Mutating a minibinder against a bacterial ribulose-5-phosphate 4-epimerase/fuculose-1-phosphate aldolase

Target sequence: MSFAHSPAGRIAESGPLSEAEQQTRIDLAAAYRLAALNGWDDLIYTHISASVPGEPGHFLINPFGLAFDEVCASNLVKIDIAGNIVGASEHPVNATGFALHAAVHAARDDAFCVLSCRL

Starting binder, 89 residues: GKLRVRIRIRREGDYTVIELRVKDDDGDELVMLAFKTKNREKDVEAAAEVLEEEVEIEEEDEVEIEAEIEGENPEEAAAAIVAKIAARQ

Folding the sequences together gives this model.
């Protein structure tokens, strides 16, 4: 148990994000960086999406227009099942590219991460 | 045209990984992975039924199902397959 190493010495500068969402953002951003390192970002229409823990119907996906090595935890875009942006975002998303992911997430309430690419 | 479909379902640690591949006659291929925690055997049964194939699912860490279907667009076919599998929740 380590309650003491969470809030006492830290400014809550990340805003209202839950710890679960923040961890998901970190993991997903790492997945995009790994895709870039492996050359998967050269594949047409590659997308990775992840469910937001504790927020049914909300997902994270890469910002449209940024390279995969430019994706970070803070610029991932939260969207609903229809691909509409939830909250504020400096970047749009490719709603058409999310549509297949949305079908999987809608069909599989335990599908926490979906990756698609076109070879 | 013809679309070649392959579904692989395997265990990776605590996760079930479902890989769907749909390839057209021109060689264009959609690859899709989903990571989940629920029962792999139900996913195998659903995929086999949707693709109208018989599979043995008794002991393997990985199951592969292959089929050919009619269609023109790998993305549309993948969405339809996912939707049909989902209907078997």
């Amino acid at each position: 148990m380590s309650f003491a190493h969470s809030p006492a010495g830290r400014i809550a500068e990340s805003g209202p994000l839950s710890e679960a969402e923040q961890q998901t953002r970190i993991d997903l951003a790492a997945a995009y960086r790994l895709a870039a390192l492996n050359g998967w970002d050269d594949l047409i229409y590659t997308h990775i999406s992840a469910s937001v823990p504790g927020e049914p119907g909300h997902f994270l996906i890469n910002p449209f227009g940024l390279a995969f090595d430019e994706v970070c935890a803070s610029n991932l875009v939260k969207i609903d099942i229809a691909g509409n942006i939830v909250g504020a975002s400096e970047h749009p998303v490719n709603a058409t590219g999310f549509a297949l992911h949305a079908a999987v997430h809608a069909a599989r309430d335990d599908a926490f991460c979906v990756l698609s690419c076109r070879l | 045209g013809k679309l070649r479909v392959r579904i692989r379902i395997r265990r990776e640690g605590d996760y079930t990984v479902i890989e769907l591949r749909v390839k057209d006659d021109d060689g264009d291929e959609l690859v899709m992975l989903a990571f989940k925690t629920k029962n792999r055997e139900k996913d195998v049964e659903a995929a086999a039924e949707v693709l109208e194939e018989e599979v043995e699912i008794e002991e393997e860490d990985e199951v592969e199902i292959e089929a050919e279907i009619e269609g023109e667009n790998p993305e549309e076919a993948a969405a339809a397959i996912v939707a049909k599998i989902a209907a078997r929740q």

All structures and binding outcomes here are computed predictions, not measurements.

Round 1. The D28R/L33I/D43S substitution sharply reduces predicted affinity for the target. In the starting binder, loop residue Asp28 and helix 1 residue Asp43 form salt bridges with the target's Arg118 and Arg108, while Leu33, on strand 3, makes backbone and packing contacts with target Leu115. The mutant has no reliable pose. Removing both acidic partners of the arginines is a plausible cause, though the mutations cannot be separated. The starting design remains the running best.

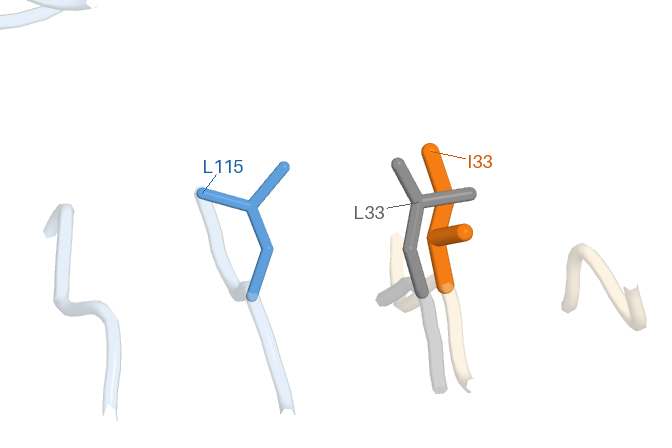
L33I beside target Leu115, with the old side chain in gray, the new one in orange and the target in blue. The close-ups each come from a single predicted structure, whose polar contacts are dashed; only those that persist from model to model count as bonds in the text.

Round 2. The F35W/T37Y change is neutral for predicted binding. On binder strand 3, Trp35 reproduces the backbone hydrogen bonds and packing of Phe35 with target Phe112 and Cys113. Tyr37 gains a backbone hydrogen bond with target Asp110, which Thr37 only grazes. The larger rings are accommodated without evident benefit, and neither is kept.

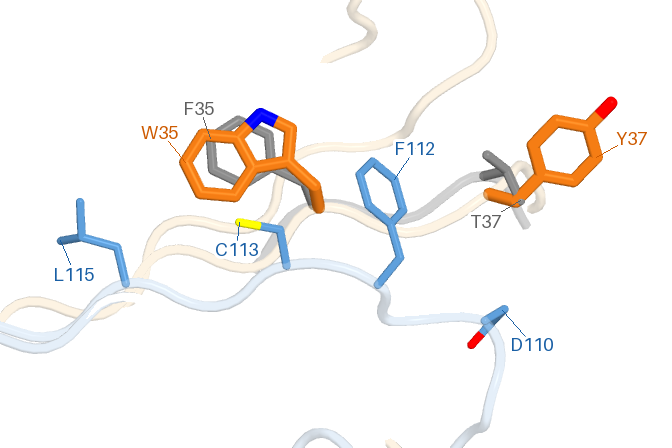
F35W/T37Y with target Asp110, Phe112, Cys113 and Leu115.

Round 3. Introducing A86E into the binder decreases its predicted affinity. Ala86, on binder helix 2, rests against Ala107 of a target helix, whereas glutamate leaves the binder without a dependable pose. A close, nonpolar contact between helices probably has little room for a longer, charged side chain. Alanine stays.

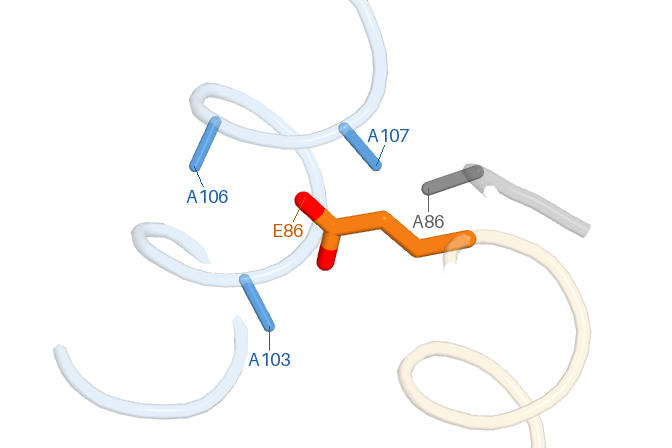
A86E near target Ala103, Ala106 and Ala107.

Round 4. Predicted binding with T37L improves. Where the binder's threonine hardly reaches target Asp110, leucine packs against it and adds a hydrogen bond through the backbone. The pose also moves: binder Asp28 replaces Glu29 as the backbone partner of target Leu119, and binder Val31 lets go of target Cys117. The strands have changed register, meaning which residues lie opposite each other, so the gain may reflect both this and leucine's longer reach. T37L joins the running best.

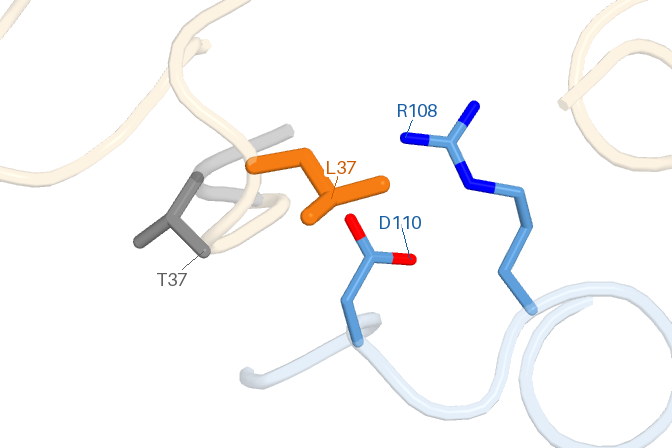
T37L with target Arg108 and Asp110.

Round 5. If A34V is tested, it is expected to come out behind the running best. In the current pose, Ala34 on binder strand 3 makes backbone hydrogen bonds with target Phe112 and Cys113. Valine loses these and packs on target Ala111, while binder Glu29 again pairs with target Leu119. Valine usually suits strands, but its branched side chain may fit this register poorly. It is not kept.

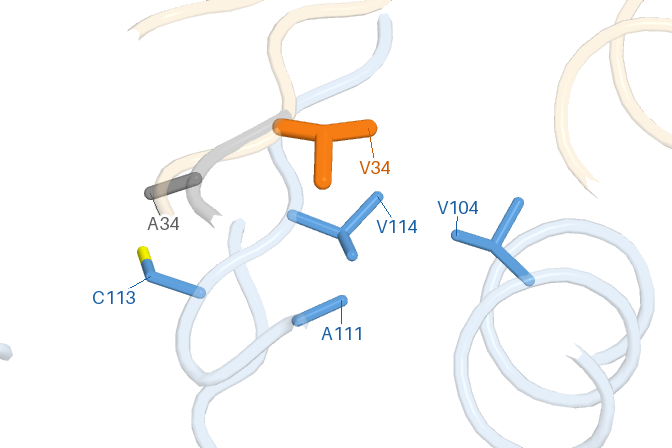
A34V among target Val104, Ala111, Cys113 and Val114.

Round 6. Taken as a pair, Y15N/V31L appears to favor binding in the prediction. On binder strand 2, Asn15 touches target Phe112 as tyrosine did. On strand 3, Leu31 retains valine's contact with target Leu100 and also reaches Arg118. The register changes again, with binder Leu30 and Met32 now hydrogen-bonded to the backbone of target Leu119 and Cys117. This pairing may underlie the gain, but neither mutation can be credited alone. Both are carried forward.

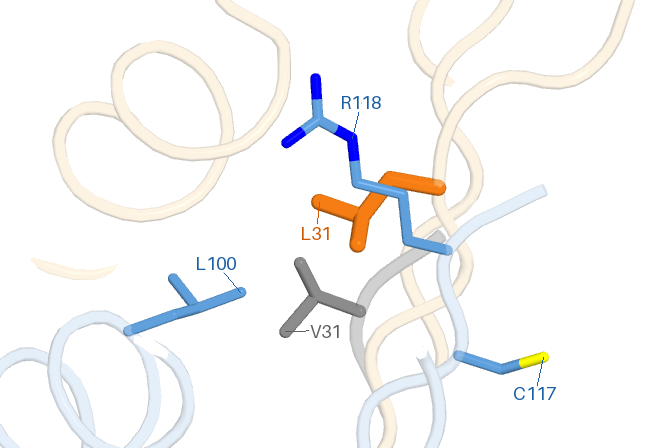
V31L with target Leu100, Cys117 and Arg118, the old binder laid onto the new pose.

Round 7. The P74L substitution greatly reduces predicted affinity. Pro74, at the start of binder helix 2, only brushes target Arg118. Leucine packs against that arginine, and binder Leu33 gains contact with target Ser116, so the contacts do not explain the loss. Proline often suits the first turn of a helix and may be helping to hold the binder's shape. It stays.

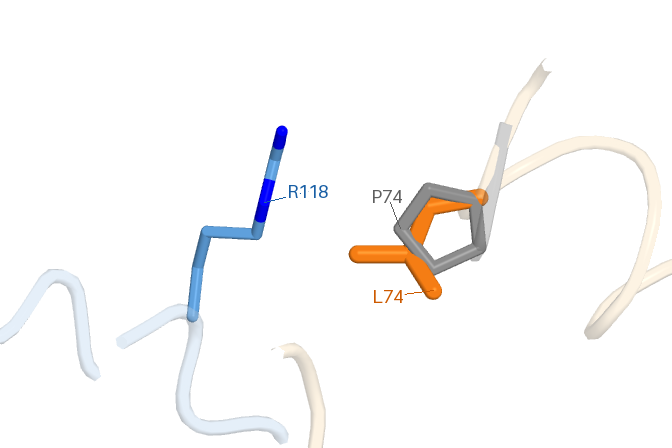
P74L beside target Arg118.

Round 8. The L37P/V82A change is predicted to hurt binding badly. Binder Leu37 lies against target Arg108, Asp110 and Ala111, whereas proline touches Asp110 and Phe112. On binder helix 2, trimming Val82 to alanine nearly removes its contact with target Val104. The register slips too, with binder Glu29 and Leu31 pairing with target Leu119 and Cys117. A strand distorted by proline and thinner hydrophobic packing could each contribute. Both mutations are dropped.

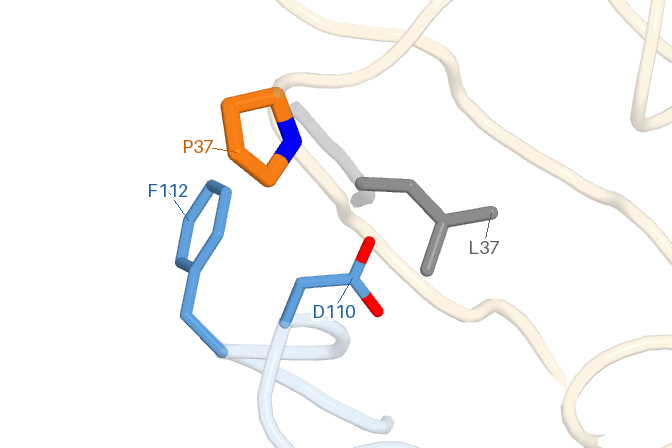
L37P with target Asp110 and Phe112, the old binder laid onto the new pose.

Round 9. Introducing E29D leaves the binder's predicted affinity essentially unchanged. This binder loop residue packs on target Leu119 as either glutamate or aspartate, suggesting that the contact does not depend on the extra methylene. The running best keeps glutamate.

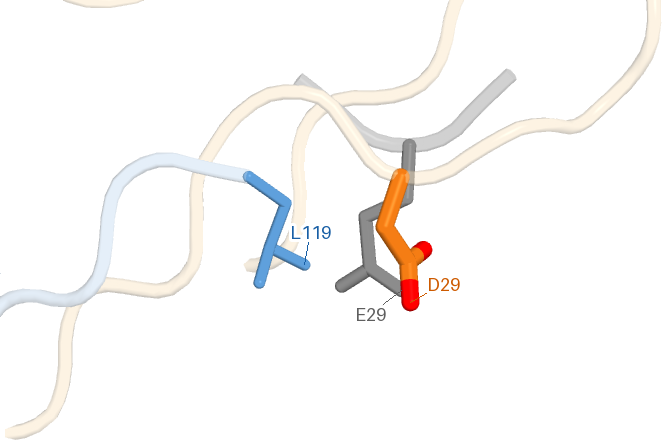
E29D beside target Leu119.

Round 10. Predicted binding with L37N/K38F/E75V worsens. On binder strand 3, Asn37 hydrogen-bonds to target Asp110 but gives up leucine's packing on Arg108 and Ala111. Phe38 finds no lasting partner, whereas Lys38 lay against target Phe112. On binder helix 2, Val75 loses the packing and salt bridge of Glu75 with target Arg118, and the pose shifts. The new polar contacts seem not to repay these combined losses, and nothing is kept.

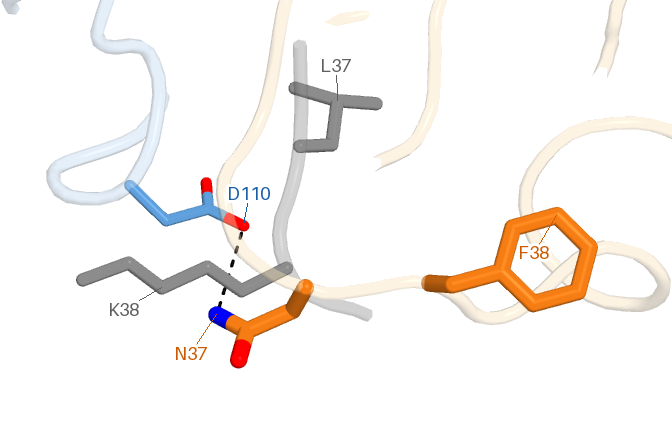
L37N/K38F near target Asp110, the old binder laid onto the new pose.

Round 11. If F35A/A79E is tested, it is expected to come out ahead of the running best. Binder Phe35 now packs on target Val104 and Val114, which alanine only skims. On binder helix 2, Glu79 packs on target Leu100, which Ala79 scarcely reached. Binder Lys38 and Asn39 also gain hydrogen bonds to target Asp110 through the backbone. Removing the ring may let the strand settle closer, or glutamate's methylenes may supply useful packing. Both mutations are carried forward.

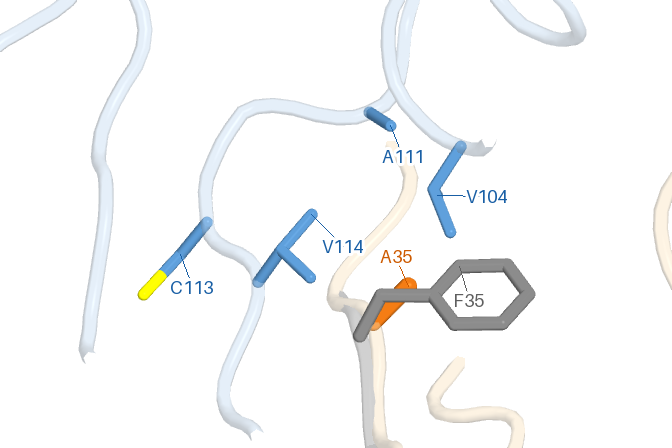
F35A among target Val104, Ala111, Cys113 and Val114.

Round 12. Taken together, K23E/K36G/L37Y appears to favor binding in the model. Position 23, on binder strand 2, has no steady target contact before or after. Gly36 sheds lysine's packing on target Phe112 but keeps the backbone hydrogen bonds with Phe112 and Cys113. Tyr37 retains leucine's contacts and extends to target Val104, while binder Ala35 settles against target Val114. Tyrosine brought no gain alongside F35W in round 2, so any benefit from it probably depends on register and neighbors. All three mutations join the running best.

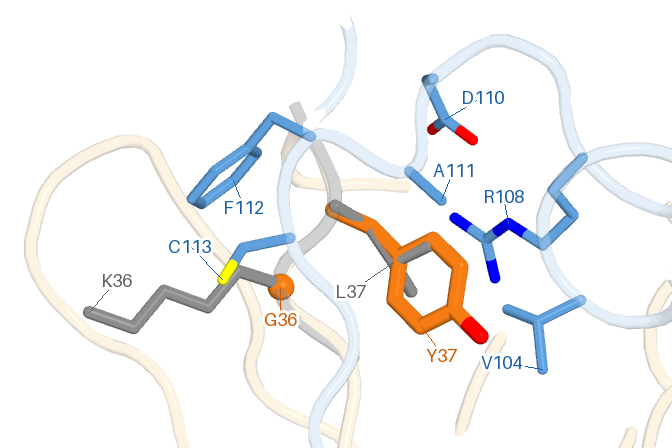
L37Y/K36G with target Val104, Arg108, Asp110, Ala111, Phe112 and Cys113.

Round 13. The G36L/E75S substitution strongly reduces predicted affinity. Binder Leu36 preserves glycine's backbone hydrogen bonds and adds packing on target Phe112, but Ser75 loses glutamate's salt bridge with target Arg118. Binder Met32 and Ala35 also lose packing on the target strand. Since position 36 previously accommodated lysine, bulk alone is an unconvincing explanation. The salt bridge, also lost in round 10, is a reasonable but unproven suspect. Neither mutation is kept.

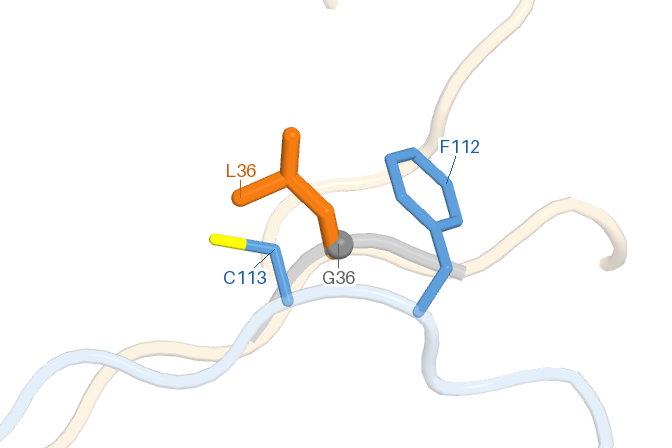
G36L beside target Phe112 and Cys113.

Round 14. The G36P change hurts predicted binding severely. Proline at this binder position packs on target Phe112 and Cys113, but the backbone hydrogen bonds that glycine, lysine and leucine all make with them disappear. Proline has no amide hydrogen to donate and restricts the backbone, which probably disrupts the strand pairing. Glycine stays.

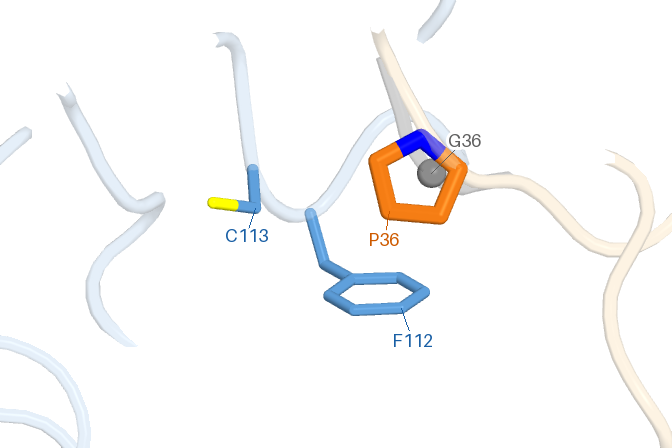
G36P beside target Phe112 and Cys113.

Round 15. Introducing E29D/L30F into the binder greatly decreases its predicted affinity. Leu30, on binder strand 3, makes a backbone hydrogen bond with target Leu119, but Phe30 instead packs on target Leu100, Ser116 and Cys117. Binder Asp29, still touching Leu119, takes over that bond, and binder Leu31 replaces Met32 opposite target Cys117. Because E29D was neutral on an earlier running best, the ring is the likelier cause, perhaps by pulling the strand out of register. Both are discarded.

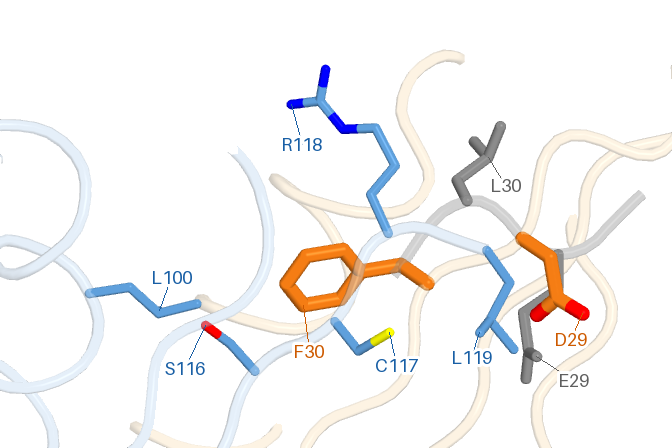
L30F/E29D with target Leu100, Ser116, Cys117, Arg118 and Leu119.

Round 16. Predicted binding with E29K/A35G/A86Y worsens dramatically. In the running best, binder Glu29 touches target Leu119, Ala35 touches target Val114, and Ala86 touches target Ala107 and Arg108. The mutant cannot be placed with confidence. Crowding at position 86 would echo round 3, but the charge reversal or a more flexible strand could also be responsible. None is retained.

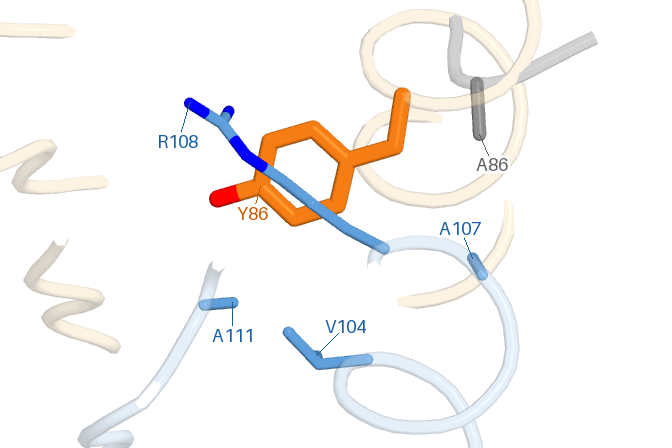
A86Y near target Val104, Ala107, Arg108 and Ala111.

Round 17. If E58L is tested, it is expected to come out ahead of the running best. Position 58 lies on binder strand 4, and neither glutamate nor leucine makes steady contact with the target. The contacts therefore offer no explanation, although an effect on the binder's own fold is possible. The mutation is kept.

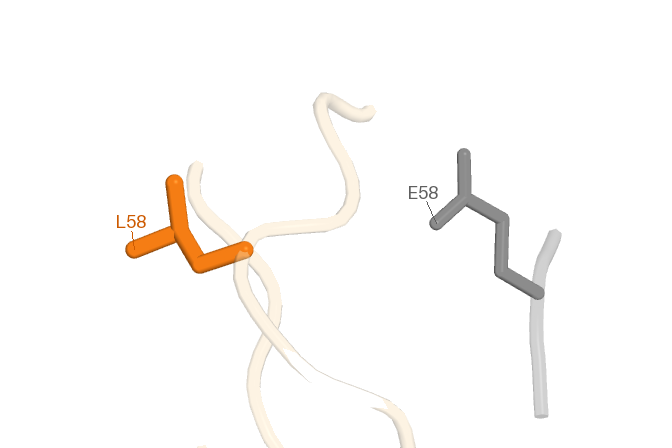
E58L with the old binder laid onto the new pose and no target residue close enough to draw.

The best design overall carries Y15N/K23E/V31L/F35A/K36G/T37Y/E58L/A79E. It is predicted to bind far better than the starting design, with a confidently modelled interface.

Final binder: GKLRVRIRIRREGDNTVIELRVEDDDGDELLMLAAGYKNREKDVEAAAEVLEEEVEILEEDEVEIEAEIEGENPEEAAEAIVAKIAARQ

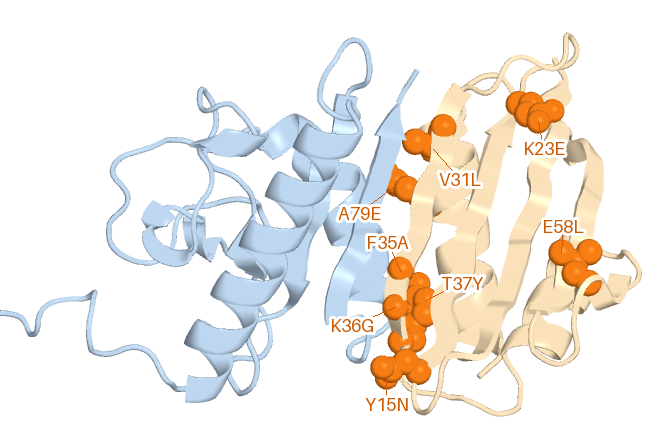
The final complex, with the target in pale blue, the binder in pale orange and side chains that differ from the start as orange spheres.

The predictions favor a binder that pairs a strand with the target's Phe112 to Leu119 segment. In the preferred register, binder Leu30, Met32, Ala34 and Gly36 make backbone hydrogen bonds with target Leu119, Cys117, Leu115 and Phe112/Cys113, respectively. Between them, hydrophobic side chains meet the target: leucines at binder positions 31 and 33 cover target Leu100 and Val104, and a small alanine at 35 fits against Val114. Position 37 favors a large side chain, leucine or tyrosine, that can lie across the target's Arg108 to Ala111 loop, where binder Lys38 adds hydrogen bonds through its backbone.

Binder helix 2 covers the target helix, with Glu79 against target Leu100 and Ala103, Val82 against Val104, and a small Ala86 against Ala107. Acidic residues at binder positions 43 and 75 complement target Arg108 and Arg118 and seem worth keeping, although neither was mutated alone.

The predictions argue against proline within the pairing strand, valine at 34 (tried in an earlier register), leucine in place of Pro74, large or charged residues at 86, and probably an aromatic ring at 30. Added contacts do not reliably improve predicted binding, so the designs to favor are those whose side chains fit while preserving the strand's register and backbone hydrogen bonds.